# Designing a nanobody against acylphosphatase

Acylphosphatase, the target: MKRRVHVLVYGRVQGVFFRDFTRRQAHRFGVKGWVRNLMDGSVEIMAEGDEENLKLFLDEVRKGPPLAVVEKLDVEWMDFKGEFLDFRITF

Starting nanobody, numbered sequentially along its chain: QVQLVESGGGSVQAGGSLRLSCAASGSTSNIAITGWYRQAPGKQRELVAAIEEDGSTNYADFVKGRFTISRDNAKNTVYLQMNSLKPEDTAVYYCKALSLSDDPGGDALDYWGQGTQVTVSS

Modelled complex:
């Protein structure tokens, strides 16, 4: 079943290759969407894919890359829209 | 390594126009997105407009057709034409560029200009 998820990632998550890590995990699990740095120091993700693959993707986001310290994830599950063709790092 | 230099800021009466320029230099071939942010005193920096390498543009809702982002590839310069200016547009305007490496596992890099002040008097 395809789903959509909005994620806010808090902690030491910018300047630690988090956006690149997220794109690699999205590719690995067939997840489409985007990732960006917010001005408050958090990372924001919008992602679509198969629900089981989204759960695996989120497990990796929660771990983060080696230099990151992920303190909190705010996750909101949503209905699938089919909006994305790839996974991008963006503004 | 990318350097961004903003220009074109200044003071103008409400209803007036200004054109901001963001000149990019250095290793500019990997720039995927260039855009403008603004920050008013006591507020967070917010996106105004962005232009992608393919020419696609995005605007914040508060722009409401008053601003136009454009690019001159020959000059490596991105412009923000600001028309029908309002006092609430008063802010420091920053140019931002997102650079994406071609290498597998390469870094995304954010570059910021130093900002240019825009002041709109009633």
């Amino acid at each position: 079943m395809k789903r959509r998820v909005h994620v806010l990632v808090y902690g030491r998550v910018q300047g630690v290759f988090f956006r690149d890590f997220t794109r690699r995990q999205a590719h690995r699990f067939g997840v489409k969407g985007w990732v960006r740095n917010l001005m408050d120091g958090s990372v924001e993700i919008m992602a679509e894919g198969d629900e089981e693959n989204l759960k695996l993707f989120l497990d990796e986001v929660r771990k983060g890359p080696p230099l990151a310290v992920v303190e909190k994830l705010d996750v909101e599950w949503m209905d699938f829209k089919g909006e994305f063709l790839d996974f991008r790092i963006t503004f | 390594q990318v350097q961004l230099v903003e220009s074109g800021g200044g003071s103008v009466q409400a209803g007036g126009s200004l054109r901001l320029s963001c000149a990019a230099s250095g290793s500019t071939s990997n720039i995927a997105i260039t855009g403008w942010y603004r920050q008013a005193p006591g507020k967070q920096r917010e996106l105004v407009a962005a232009i992608e390498e393919d020419g696609s543009t995005n605007y914040a809702d508060f722009v409401k057709g008053r601003f136009t982002i454009s690019r001159d590839n020959a000059k490596n310069t991105v412009y923000l034409q600001m028309n029908s200016l309002k006092p609430e547009d008063t802010a420091v305007y920053y140019c931002k560029a997102l650079s994406l490496s071609d290498d597998p596992g390469g870094d995304a890099l954010d570059y910021w200009g130093q900002g240019t002040q825009v002041t709109v008097s009633s």

All structures and binding outcomes here come from computer prediction, and none is measured.

## 1. I33P, E52D, G105Y, G106A

What do these mutations do to the starting design, our first template?

Result: The mutant is predicted to bind far worse, with no reliable pose. In the template, CDR1's I33 rests against the target's T90 and F91, CDR2's E52 forms a salt bridge with target R88, and the CDR3 glycines graze a target helix. Shortening the acid or stiffening the loops could each be costly.

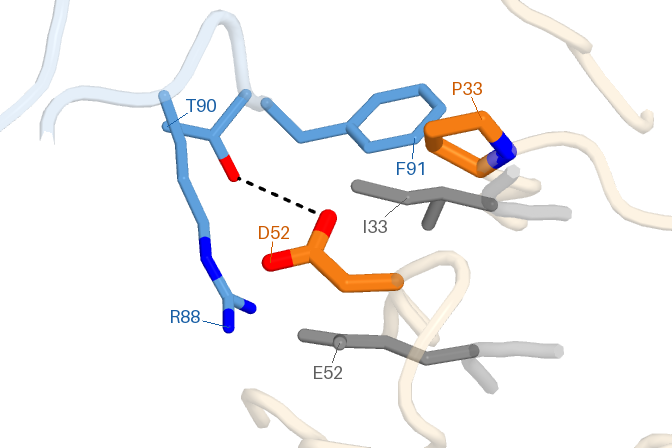
I33P and E52D beside target R88, T90 and F91, with old side chains gray, new ones orange and target residues blue. Throughout, dashed lines are the polar contacts of just the one model drawn; some don't hold up in repeat predictions, and the text doesn't count them.

## 2. A108F, D110Y

How do two aromatics fare in CDR3?

Result: Predicted binding is far worse, and placement is uncertain. A108 hydrogen-bonds through its backbone to the target's R19 and D20 and lies against target I89, where a ring may not fit. Tyrosine also cannot reproduce D110's salt bridge with target R19.

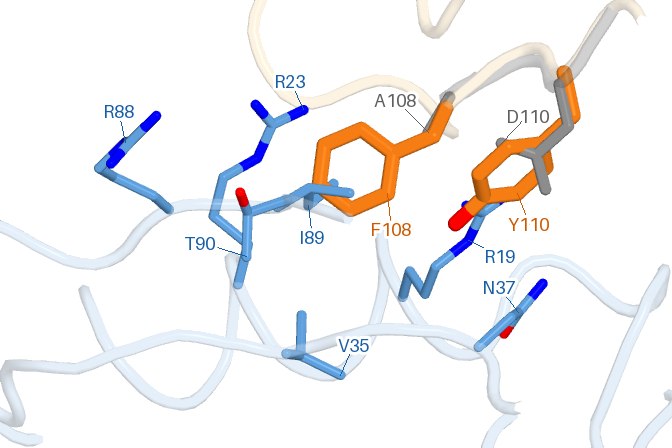
A108F and D110Y overlaid on the earlier pose, near target R19, R23 and I89.

## 3. L98T, D107H

What follows from this CDR3 pair?

Result: The model has it binding far worse, without a dependable pose. Histidine removes a negative charge near the target's D20, but threonine offers less hydrophobic surface than L98, which nestles against target I89, T90 and F91. That loss may dominate.

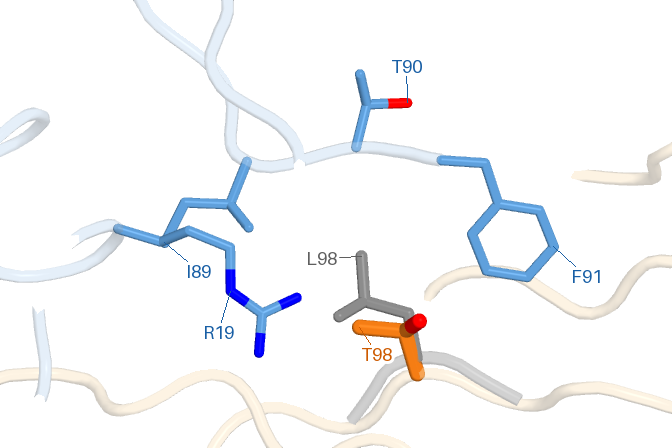
L98T overlaid on the earlier pose, near target I89, T90 and F91.

## 4. A32I

Does a larger hydrophobic residue in CDR1 matter?

Result: This mutant is predicted to bind better and becomes the template. A32 has no stable contact, while isoleucine just brushes the target's I89, and the binder's L100 loosens against that same residue. These small shifts do not explain the gain.

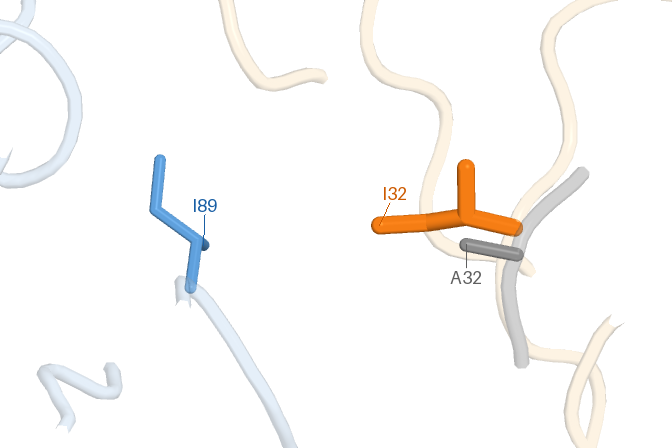
A32I beside target I89.

## 5. D54E, D107Y

What about pairing CDR2 and CDR3 mutations?

Result: Far worse binding is predicted, in a different pose. Position 107 leaves the target's F17 to hydrogen-bond with and lean on target D86, while E54 skims target Q14. With the binder repositioned, neither mutation can be judged separately.

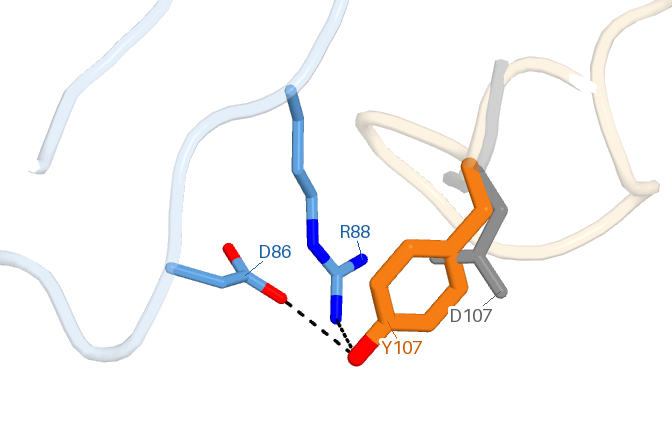
D107Y near target D86 and R88, with the old binder overlaid on the new pose.

## 6. K96F, A97Y, L98F, L100Y

How does a run of CDR3 aromatics behave?

Result: It is expected to bind far worse, and no clear pose emerges. K96 and L98 already press against the target's F91, with A97 and L100 at the interface's margins. So many rings may crowd this region.

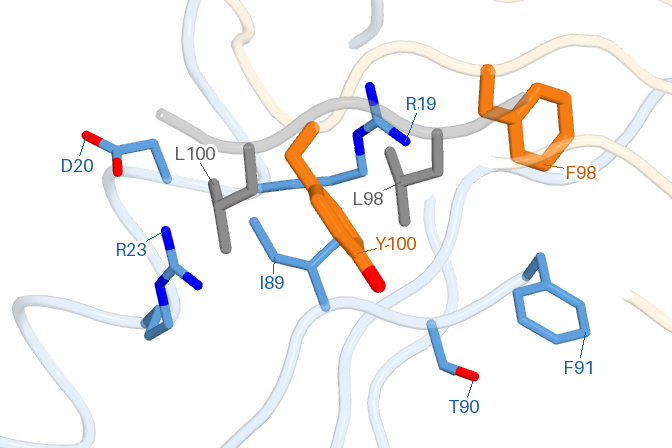
L98F and L100Y near target D20, R23, I89 and F91.

## 7. I33K, A50G, D54E, D102R

What happens when all three CDRs change?

Result: Predicted binding is better, making this the new template. K33 keeps isoleucine's packing against the target's F91 and adds hydrogen bonds to that residue's backbone and to target T90. Lysine's hydrocarbon stem and polar tip suit both jobs.

E54, longer than aspartate, reaches target R88 in a salt bridge, and the binder's E52 gains a hydrogen bond to target T90. G50 gives up alanine's contact with target F91, which framework L47 now meets. R102 makes no lasting contact. No single mutation can be credited.

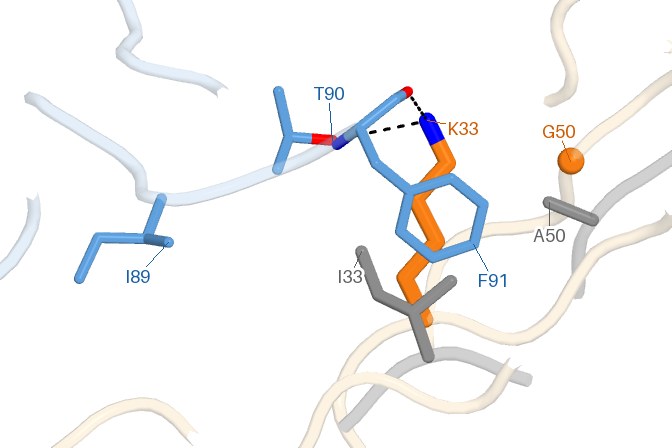
I33K and A50G beside target I89, T90 and F91.

## 8. G105W, D107Y

What do these CDR3 rings bring?

Result: The mutant is modelled to bind better and takes over as template. Y107 keeps the contact with the target's F17 without aspartate's charge near target D20, plausibly easing repulsion. W105 has no persistent contact, while framework Q44 newly packs against target M39 and hydrogen-bonds to its backbone. D107Y also appears in mutant 5, so its effect seems to depend on the accompanying residues.

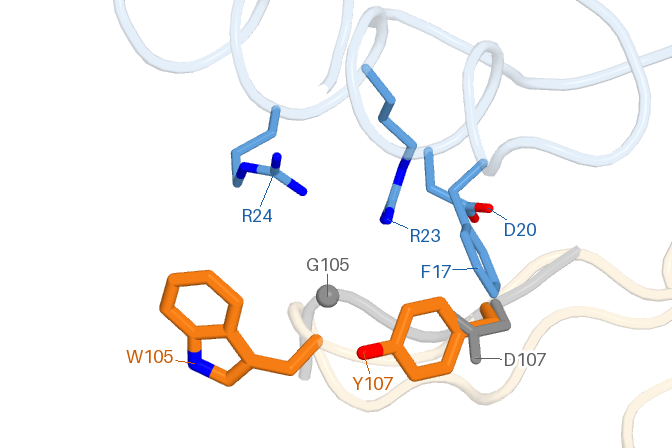
D107Y and G105W near target F17, D20, R23 and R24.

## 9. E52Y, G106L, Y107F, A108Y

How does the template respond to this largely aromatic set?

Result: Binding is predicted to be far worse, with no trustworthy pose. The mutant loses the E52 acid that pairs with the target's R88 and the hydroxyl of Y107. It also enlarges two small residues beside target D20, which may cause crowding.

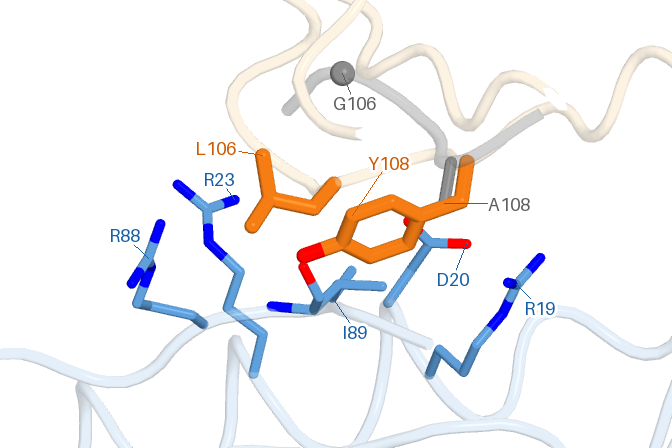
A108Y and G106L overlaid on the earlier pose, near target R19, D20 and I89.

## 10. K33V, E52Y, N58Y, L100D

What comes of redistributing charge across the CDRs?

Result: This mutant is expected to bind far worse. D100 gains a salt bridge with the target's R23, but Y52 loses the one with target R88, though it still hydrogen-bonds to target T90. V33 touches target F91 without lysine's hydrogen bonds, Y58 makes no stable contact, and the binder's Q44 leaves target M39. The losses apparently outweigh the new bridge.

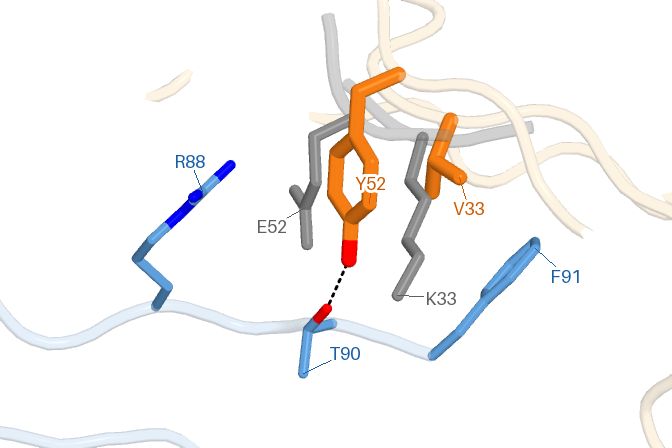
E52Y and K33V beside target R88, T90 and F91.

## 11. P104W, A108Y

How do these larger CDR3 side chains fare?

Result: Far worse binding is computed, and the pose is unresolved. P104 has no regular target contact, though it may shape the loop. A108 sits against the target's D20 and I89, again suggesting little room for a ring.

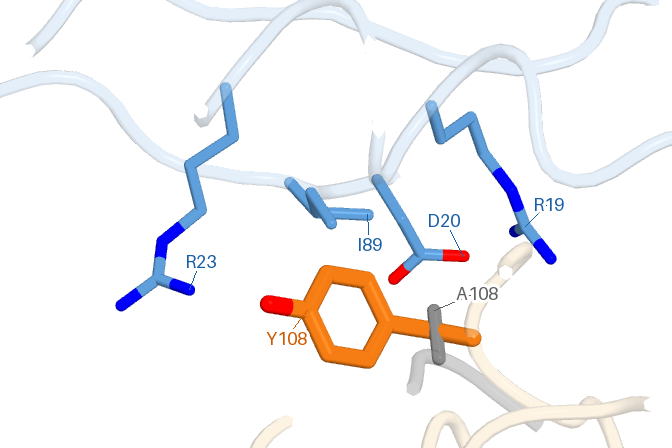
A108Y overlaid on the earlier pose, near target D20 and I89.

## 12. G35Y, E52Y

What does a tyrosine each in CDR1 and CDR2 do?

Result: The prediction is far worse binding, with no settled pose. G35 lies at the edge of the target's F91, where tyrosine could collide, and Y52 lacks the charge to pair with target R88.

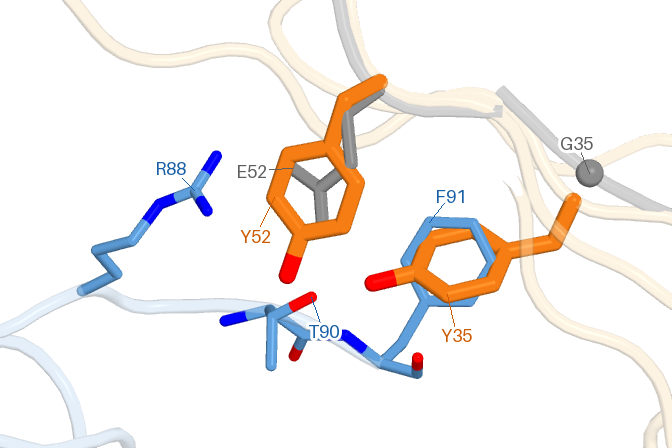
E52Y and G35Y overlaid on the earlier pose, near target R88, T90 and F91.

## 13. Y107R

What if position 107 carries a positive charge?

Result: The mutant is predicted to bind far worse and cannot be placed reliably. Arginine might seem a partner for the target's D20, but it replaces a ring resting on target F17. That packing appears more valuable than a possible charge pair.

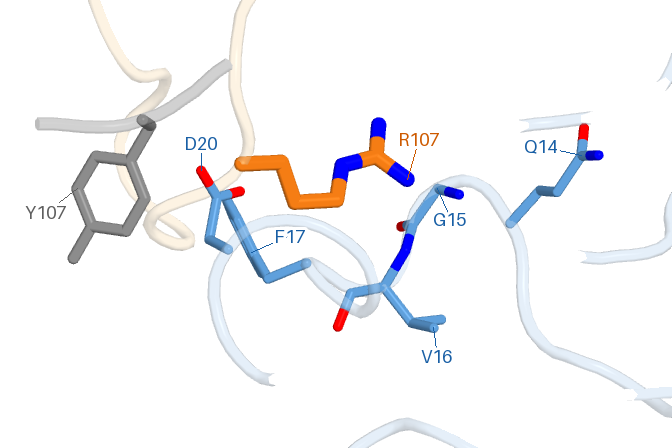
Y107R overlaid on the earlier pose, near target F17 and D20.

## 14. N58I, L100M, P104L, A108N

How does this mixed CDR2 and CDR3 set perform?

Result: Modelled binding is far worse, with no convincing pose. N58 and L100 touch the target only lightly, and P104 not consistently. Asparagine puts a larger, polar group at 108, beside the target's hydrophobic I89, a possible but untested cause.

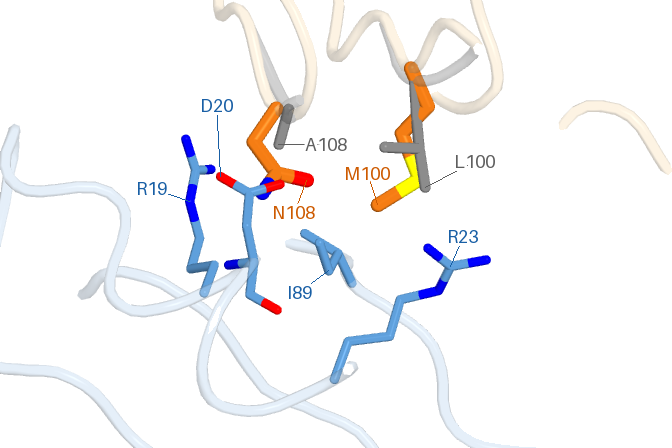
A108N and L100M overlaid on the earlier pose, near target D20, R23 and I89.

## 15. E52Q

What happens when this CDR2 acid becomes an amide?

Result: Binding is expected to be far worse, and the pose becomes uncertain. Glutamine matches glutamate's size and could still hydrogen-bond to the target's T90, but it cannot form a salt bridge with target R88. This points to the charge itself.

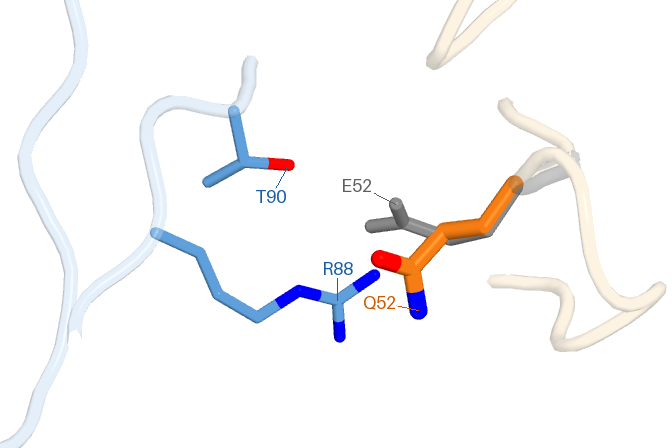
E52Q overlaid on the earlier pose, near target R88 and T90.

## 16. K33L, E54D, W105R, Y107D

What is the effect of revisiting these positions?

Result: The mutant is computed to bind far worse, without a firm pose. Leucine lacks K33's hydrogen-bonding tip, D54 may fall short of the target's R88, and D107 returns an acid near target D20. Position 105 has no steady contact to lose.

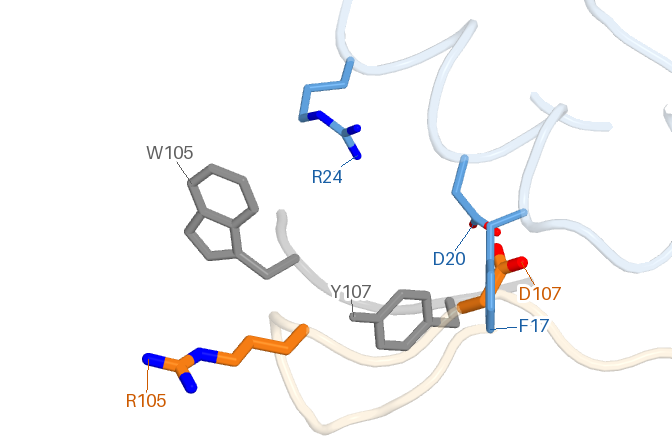
Y107D and W105R overlaid on the earlier pose, near target F17, D20 and R24.

## 17. L98G, L100S

What does trimming two CDR3 leucines do?

Result: Predicted binding is far worse, and placement is unclear. Glycine removes the side chain covering the target's I89, T90 and F91. That probably matters more than shrinking L100, whose contacts are faint.

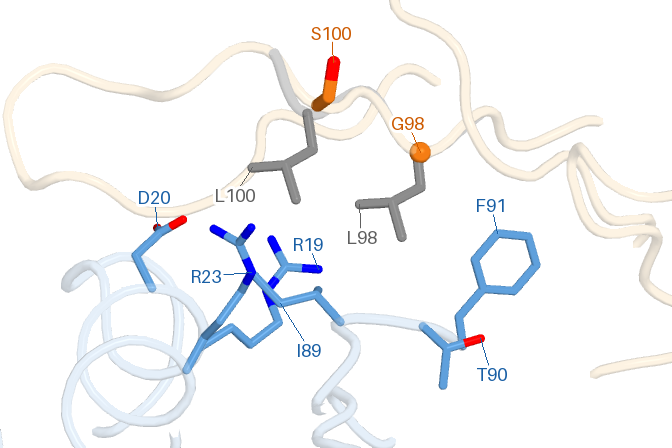
L98G and L100S overlaid on the earlier pose, near target I89, T90 and F91.

## 18. L100M, Y107K

How do these flexible CDR3 side chains behave?

Result: The model expects far worse binding and finds no secure pose. L100M is a mild, peripheral swap. Losing the ring against the target's F17 is the likelier cause, as with Y107R.

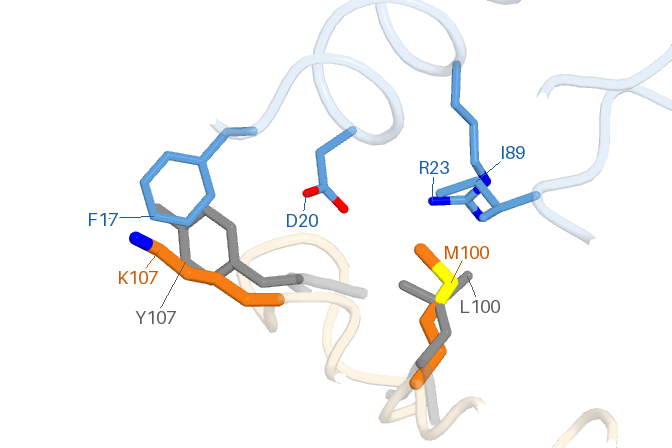
L100M and Y107K overlaid on the earlier pose, near target F17, D20 and I89.

## 19. E52Y

What does this CDR2 tyrosine do alone?

Result: It is predicted to bind far worse, with no reliable pose. Like glutamine, tyrosine offers hydrogen bonding but no charge for the target's R88. This mutation could by itself account for mutants 9, 10 and 12.

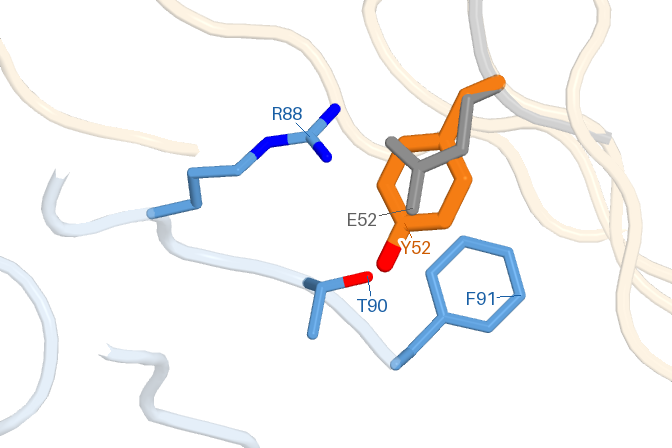
E52Y overlaid on the earlier pose, near target R88, T90 and F91.

## The final design

The best design is mutant 8, carrying A32I, I33K, A50G, D54E, D102R, G105W and D107Y. It is predicted to bind far better than the start, with a confidently modelled interface.

Its sequence: QVQLVESGGGSVQAGGSLRLSCAASGSTSNIIKTGWYRQAPGKQRELVAGIEEEGSTNYADFVKGRFTISRDNAKNTVYLQMNSLKPEDTAVYYCKALSLSRDPWGYALDYWGQGTQVTVSS

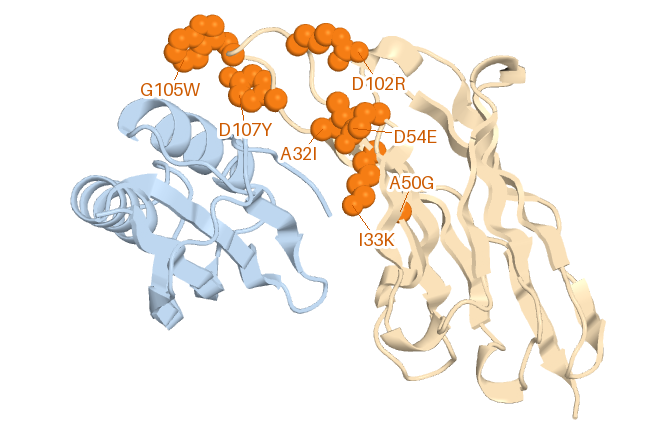
The final complex, with the target pale blue, the binder pale orange and side chains that differ from the start as orange spheres.

## What this target wants

The predictions favor a binder that wraps the target's I89, T90 and F91. L98 lies against all three, while Y37, L47, K96 and K33 surround target F91, with K33 adding hydrogen bonds. Isoleucine is preferred to alanine at binder position 32. Framework Y37, Q44 and R45 cover target M39.

They also favor acids facing the target's arginines: E52 and E54 at R88, and D110 at R19. Single mutations give the strongest support to the binder's E52 and to Y107, whose ring meets target F17.

The predictions argue against neutralizing E52 or putting a positive charge at 107. Less certainly, since these mutations come only in combinations, they discourage enlarging A108, replacing L98 or crowding target F91 with aromatic rings.